Nanobody mutations against a type-4 uracil-DNA glycosylase

The target is a type-4 uracil-DNA glycosylase from Pseudomonadota, a repair enzyme that removes uracil from DNA. The site spans a loop and two helices, with a nonpolar patch flanked by charged side chains.

Target: MQAMGIPVWMPKTPHPPTPSPSRGEGEQEVVLTTFTSLSPSLLPSPLEGEGLGERGSSSSCTTLSWQDLRSAVQSCTHCEISKARTHTVFGAGNQQAAWMVIGEAPGAEEDRQGEPFVGKAGQLLNNMLLAIGMPRETVYIANVLKCRPPNNRDPKPDEAAHCRGYLERQIALVNPALILVVGRIAAQNLLQTDAPLARLRGKEHRAPLSGIPVVVTYHPAYLLRQPADKRKAWQDLLFAREVFARHVPAP

Starting nanobody: QVQLVESGGGLAKPGGSLRLSCVATGTIYSFLWMGWYRQAPGKDRELVAEILDNGGIYYADSVKGRFTISRDDAKNAVYLQMSDLKSEDTAVYYCNIFPRVRGSGRRPTELYWGQGTRVTVSS

Numbering runs sequentially along each chain, without an antibody scheme. All structures and binding outcomes here are computed, and none has been measured.

Initially, the binder's Trp33 and Phe98 cover target Met134 and Phe244, while its Leu111 and Trp113 lie against Ala245 and Val248. Binder Glu50 and Arg100 form salt bridges with target Arg241 and Glu137, respectively. Each mutant is made from the best design so far, called the reference.

Carrying phenylalanine in place of Leu32, methionine in place of Leu52 and leucine in place of Phe98, the binder is predicted to be severely impaired. In the reference, CDR1's Leu32 rests on target Pro135 and Thr138, and CDR2's Leu52 only grazes the surface. The mutant has no reliable pose. Shrinking Phe98 in CDR3 may uncover the nonpolar patch, but the three effects cannot be separated.

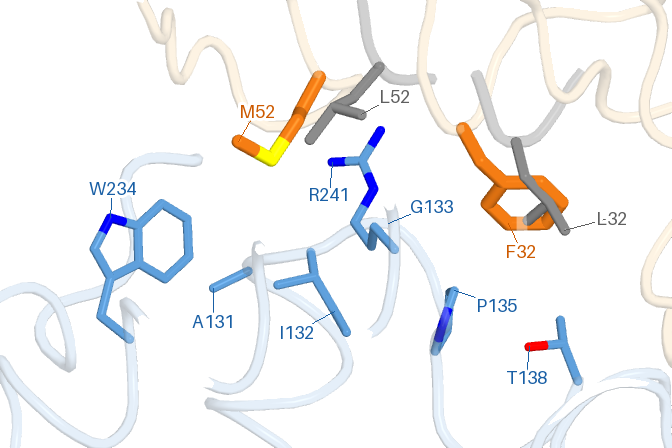
Methionine at binder position 52 and phenylalanine at 32 near target Gly133, Pro135 and Thr138, with old side chains gray, new ones orange and target residues blue. Each close-up shows one of several predicted models, with close polar atoms joined by dashes; the description keeps to bonds found in a majority of the models.

Should the binder carry tyrosine in place of Trp33, phenylalanine in place of Tyr58 and lysine in place of Arg106, its predicted affinity falls steeply. Of these, only Trp33 in CDR1 makes substantial contact, spanning target Gly133, Met134, Arg241 and Phe244. The mutant cannot be placed with confidence, so the cause remains open.

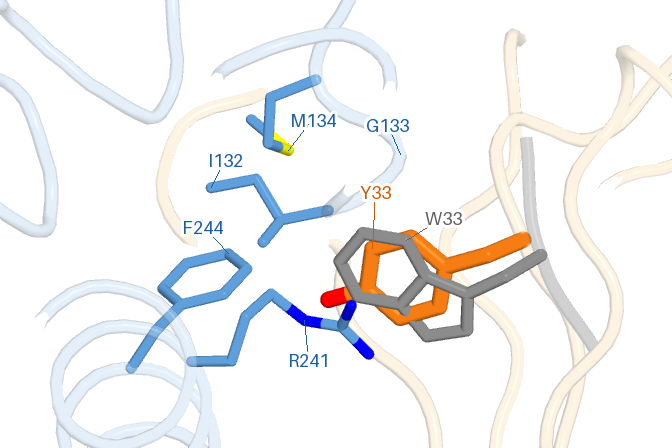
Tyrosine in place of binder Trp33, near target Met134, Arg241 and Phe244.

Isoleucine in place of Asn54, with valine in place of Leu111, gives a worse binder in the model. CDR2's Asn54 merely brushes target Leu130, whereas CDR3's Leu111 sits on Phe244, Ala245 and Val248. The shorter valine may not reach this helix, though no dependable pose emerges to show it.

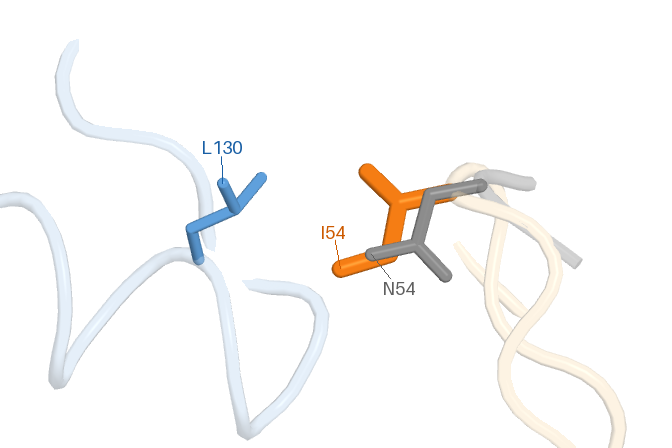
Isoleucine in place of binder Asn54, overlaid on the reference pose near target Leu130.

Arginine in place of Ser30 and tyrosine in place of Leu32 appear favorable to predicted binding. Ser30 had no steady partner, but Arg30 forms a salt bridge with target Glu137. Tyr32 keeps leucine's packing on Pro135 and Thr138 and adds a hydrogen bond to Glu137. As the pose shifts, binder Arg100 gives up that glutamate and Phe98 reaches target Thr138. Plausibly CDR1 now complements the acid better, although neither mutation can be credited alone. Both enter the reference.

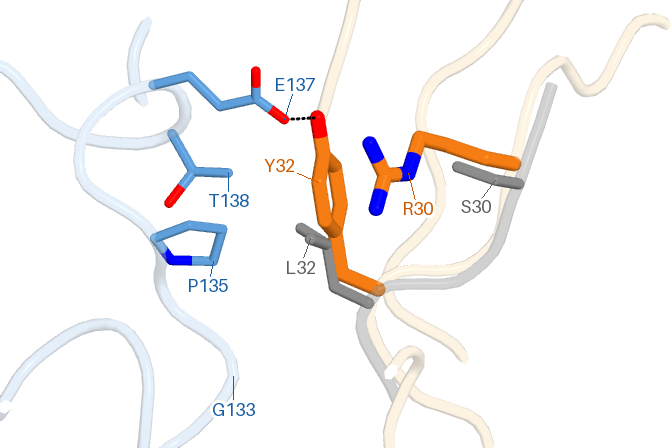
Arginine at binder position 30 and tyrosine at 32, beside target Pro135, Glu137 and Thr138.

The mutant with tyrosine in place of Leu52, lysine in place of Tyr58 and serine in place of Leu111 performs far worse than the reference in the calculation. It has no credible pose. The two CDR2 residues made little or no contact, so I suspect the small, polar serine, which would forfeit Leu111's nonpolar packing on the target helix.

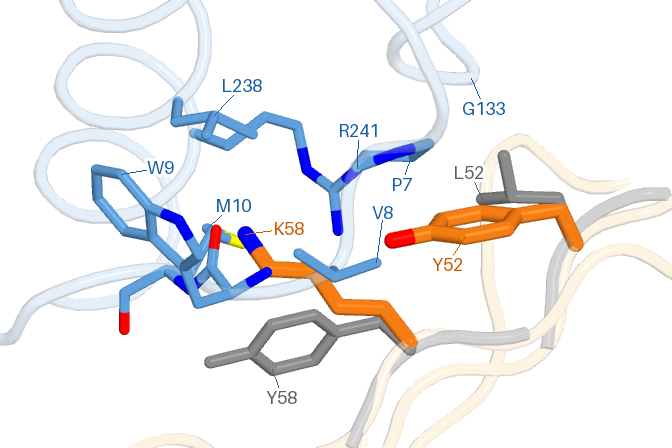
Lysine at binder position 58 and tyrosine at 52, overlaid on the reference pose near target Trp9, Gly133 and Arg241.

With glutamate in place of Arg102, lysine in place of Arg106 and glycine in place of Glu110, all in CDR3, predicted engagement is reduced. Positions 102 and 110 have no steady contact before or after, and 106 still just skims target Gln96. Elsewhere, binder Tyr94 gains target Ala250 while Phe98 loses Phe244. Any effect is probably indirect, through loop shape or charge.

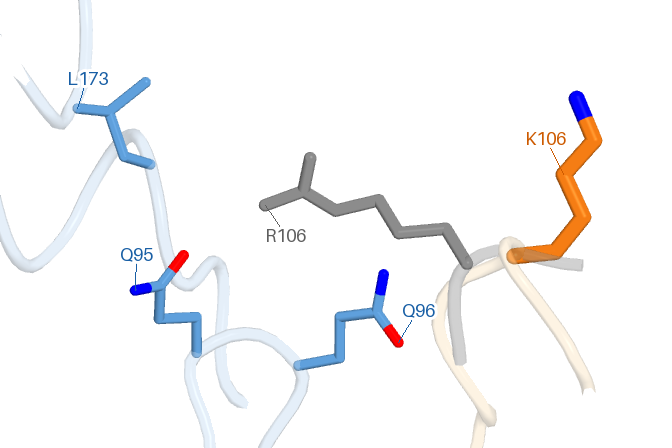
Lysine in place of binder Arg106, near target Gln95 and Gln96.

Carrying threonine in place of Tyr58 and isoleucine in place of Thr109, the binder is improved in predicted binding. Position 58 has no stable contact either way. In CDR3, Thr109 lightly touched target Asn94, Gln96 and Ala98, whereas isoleucine packs on Thr138; binder Leu111 meanwhile loses target Ala245. The added nonpolar contact may help, but it is not isolated. Both mutations join the reference.

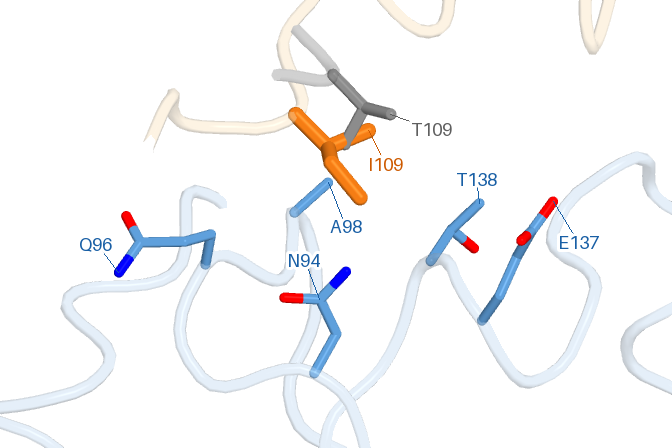
Isoleucine in place of binder Thr109, near target Gln96, Ala98 and Thr138.

Should the binder carry lysine in place of Gly56 and threonine in place of Ile109, its expected affinity drops sharply. Lys56 gives CDR2 a new contact with target Ile6, and Thr109 hydrogen-bonds to the Gln96 backbone while packing on Ala97, Ala98 and Thr138. But the pose shifts, separating binder Arg30 from target Glu137 and binder Leu52 from target Gly133. The new contacts seem not to repay those losses.

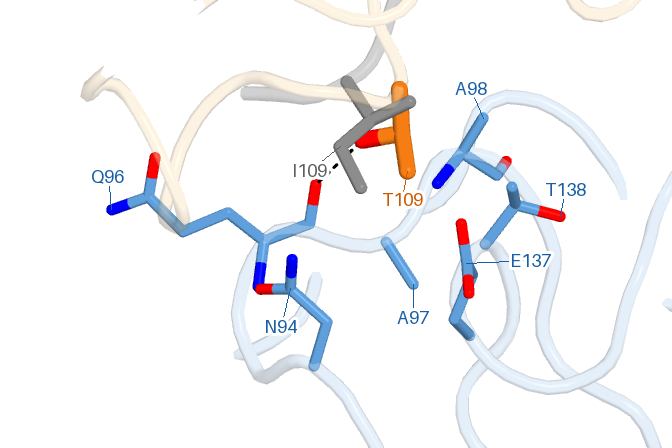
Threonine in place of binder Ile109, near target Gln96, Ala97 and Thr138.

Tyrosine in place of Trp33, with threonine in place of Ile109, makes a much worse binder by prediction. The nanobody adopts a different pose: Tyr33 lies on target Arg199, having left the patch that tryptophan covered, and position 109 loses Thr138. Together these mutations seem to weaken its hold on the original site.

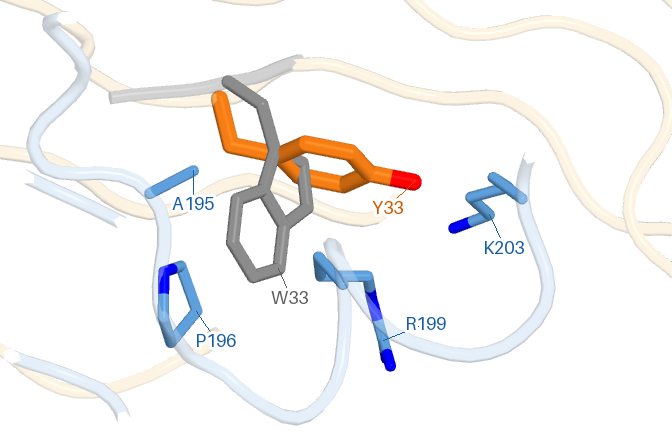
Tyrosine in place of binder Trp33 near target Pro196 and Arg199, with the reference overlaid on the new pose.

Threonine in place of both Arg107 and Ile109 looks strongly unfavorable to computed binding. Arg107 only grazed target Gln96 in this reference. Thr107 makes a backbone hydrogen bond to target Asn94, and Thr109 bonds to the backbone at Gln96, Ala98 and Thr138. Binder Arg100 regains target Glu137 and Trp33 bonds to Gly133, while binder Leu52 loses its packing on Gly133 and Trp113 its bond to Val248. These contacts do not readily explain so large a loss.

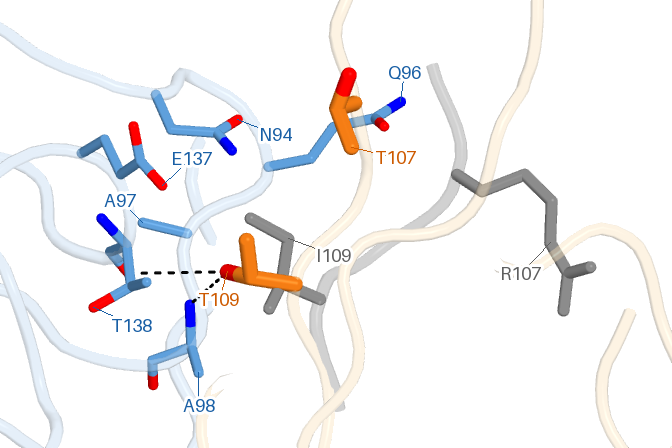
Threonines at binder positions 107 and 109, near target Asn94, Gln96 and Thr138.

The mutant with threonine in place of Ile57 and leucine in place of Phe98 fares far worse than the reference in the model. No trustworthy pose is found. CDR2's Ile57 had no steady contact, while Phe98 touched target Ala98, Met134, Thr138 and Phe244, so losing the ring is the likelier cause.

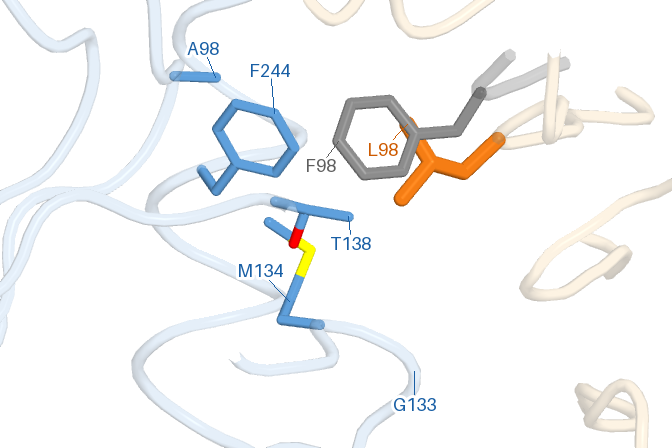
Leucine in place of binder Phe98, near target Met134, Thr138 and Phe244.

With arginine in place of Trp33 and threonine in place of Ile109, predicted engagement is greatly reduced. Again the pose is unresolved. Arginine would put a positive charge beside target Arg241, where an aromatic ring sat, and repulsion is a reasonable guess. Ile109's packing on target Thr138 may also be missed.

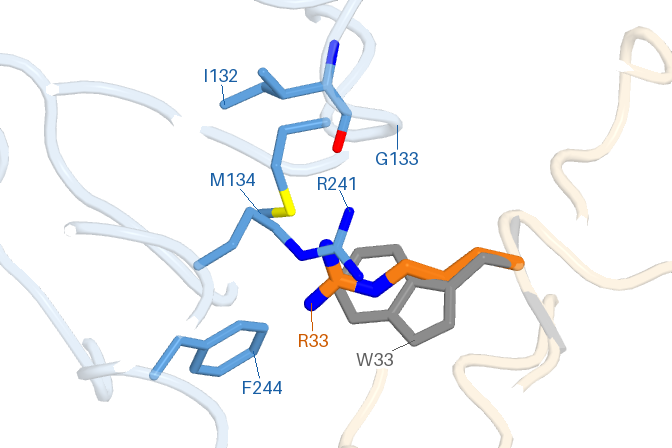
Arginine in place of binder Trp33, overlaid on the reference pose near target Met134 and Arg241.

Carrying leucine in place of Gly55 and tryptophan in place of Phe98, the binder is predicted to be badly impaired. It finds no convincing pose. Tryptophan may be too bulky for the space by target Met134 and Phe244. Gly55 had no steady contact, but replacing a glycine could also strain the CDR2 turn.

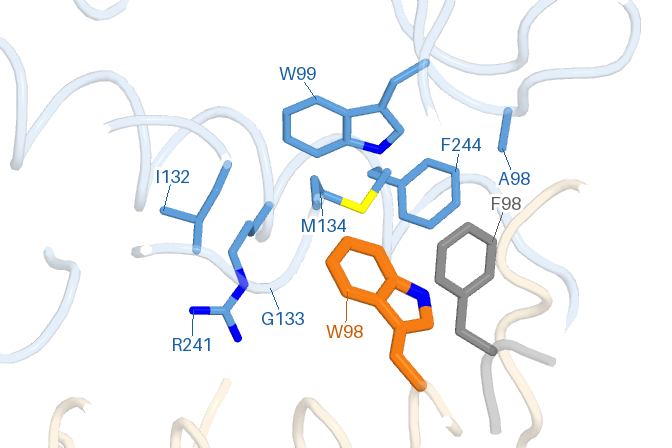
Tryptophan in place of binder Phe98, near target Met134 and Phe244.

Should the binder carry tyrosine in place of Trp33, alanine in place of Pro99 and threonine in place of Ile109, its predicted affinity rises. In a shifted pose, Tyr33 gives up target Met134 and Phe244, keeps Gly133 and Arg241, and adds a hydrogen bond to Arg241. Thr109 only brushes target Ala98 and Thr138. Binder Arg107 takes up target Ala98 as Phe98 leaves it, and binder Leu52 loses target Gly133. The same mutations without Ala99 did much worse, so the alanine makes the difference in this background. It has no steady contact, like the proline before it, and perhaps lets the CDR3 backbone settle differently. All three mutations are kept.

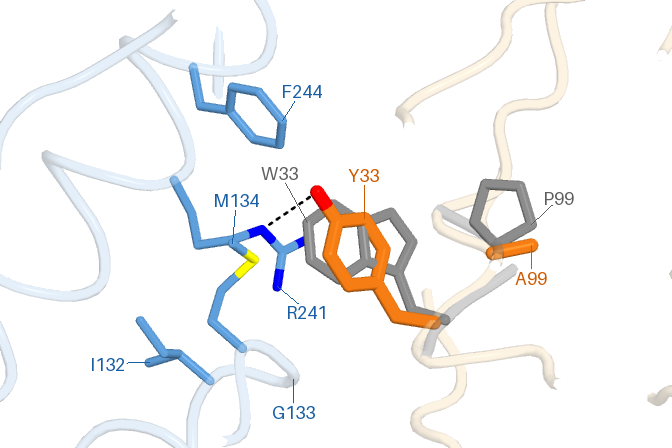
Tyrosine at binder position 33 and alanine at 99 near target Gly133 and Arg241, with the reference overlaid on the new pose.

This mutant is the best overall, with a confidently modelled interface and far better predicted binding than the start. It carries Arg30, Tyr32, Tyr33, Thr58 and Ala99, with position 109 back to threonine.

Final nanobody: QVQLVESGGGLAKPGGSLRLSCVATGTIYRFYYMGWYRQAPGKDRELVAEILDNGGITYADSVKGRFTISRDDAKNAVYLQMSDLKSEDTAVYYCNIFARVRGSGRRPTELYWGQGTRVTVSS

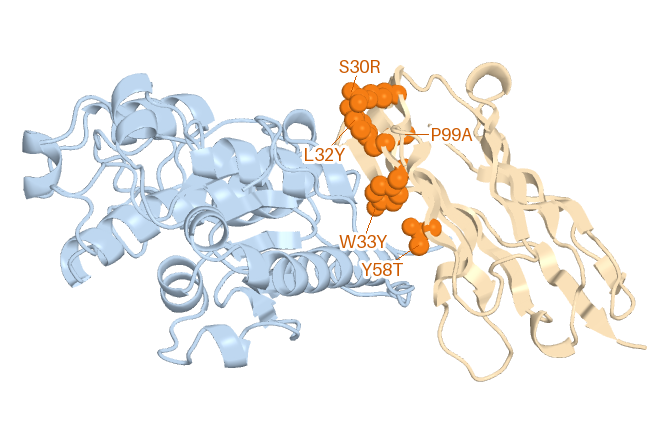
The final complex, with the target pale blue, the binder pale orange and side chains that differ from the start as orange spheres.

The predictions favor a binder that covers the nonpolar patch and pairs with the charges on either side. Binder Arg30 meets target Glu137, with Tyr32 resting on Pro135 and Thr138, and binder Glu50 meets target Arg241. Position 33 suits an aromatic ring: tryptophan, or tyrosine when accompanied by Ala99. Binder Phe98 covers target Met134 and Phe244, while Leu111 and Trp113 supply nonpolar bulk around Val248. At the edge, binder Arg106 and Arg107 hydrogen-bond to the target backbone at Val174, Ala97 and Asn175. Position 109 accepts isoleucine or threonine depending on context.

The predictions discourage arginine at binder position 33, leucine or tryptophan at 98, smaller residues at 111 and replacement of CDR2's Gly55 or Gly56, though each was tested only alongside other mutations. They also favor judging mutations in combination, since extra hydrogen bonds can accompany weaker predicted binding and a residue with no steady contact can change the outcome.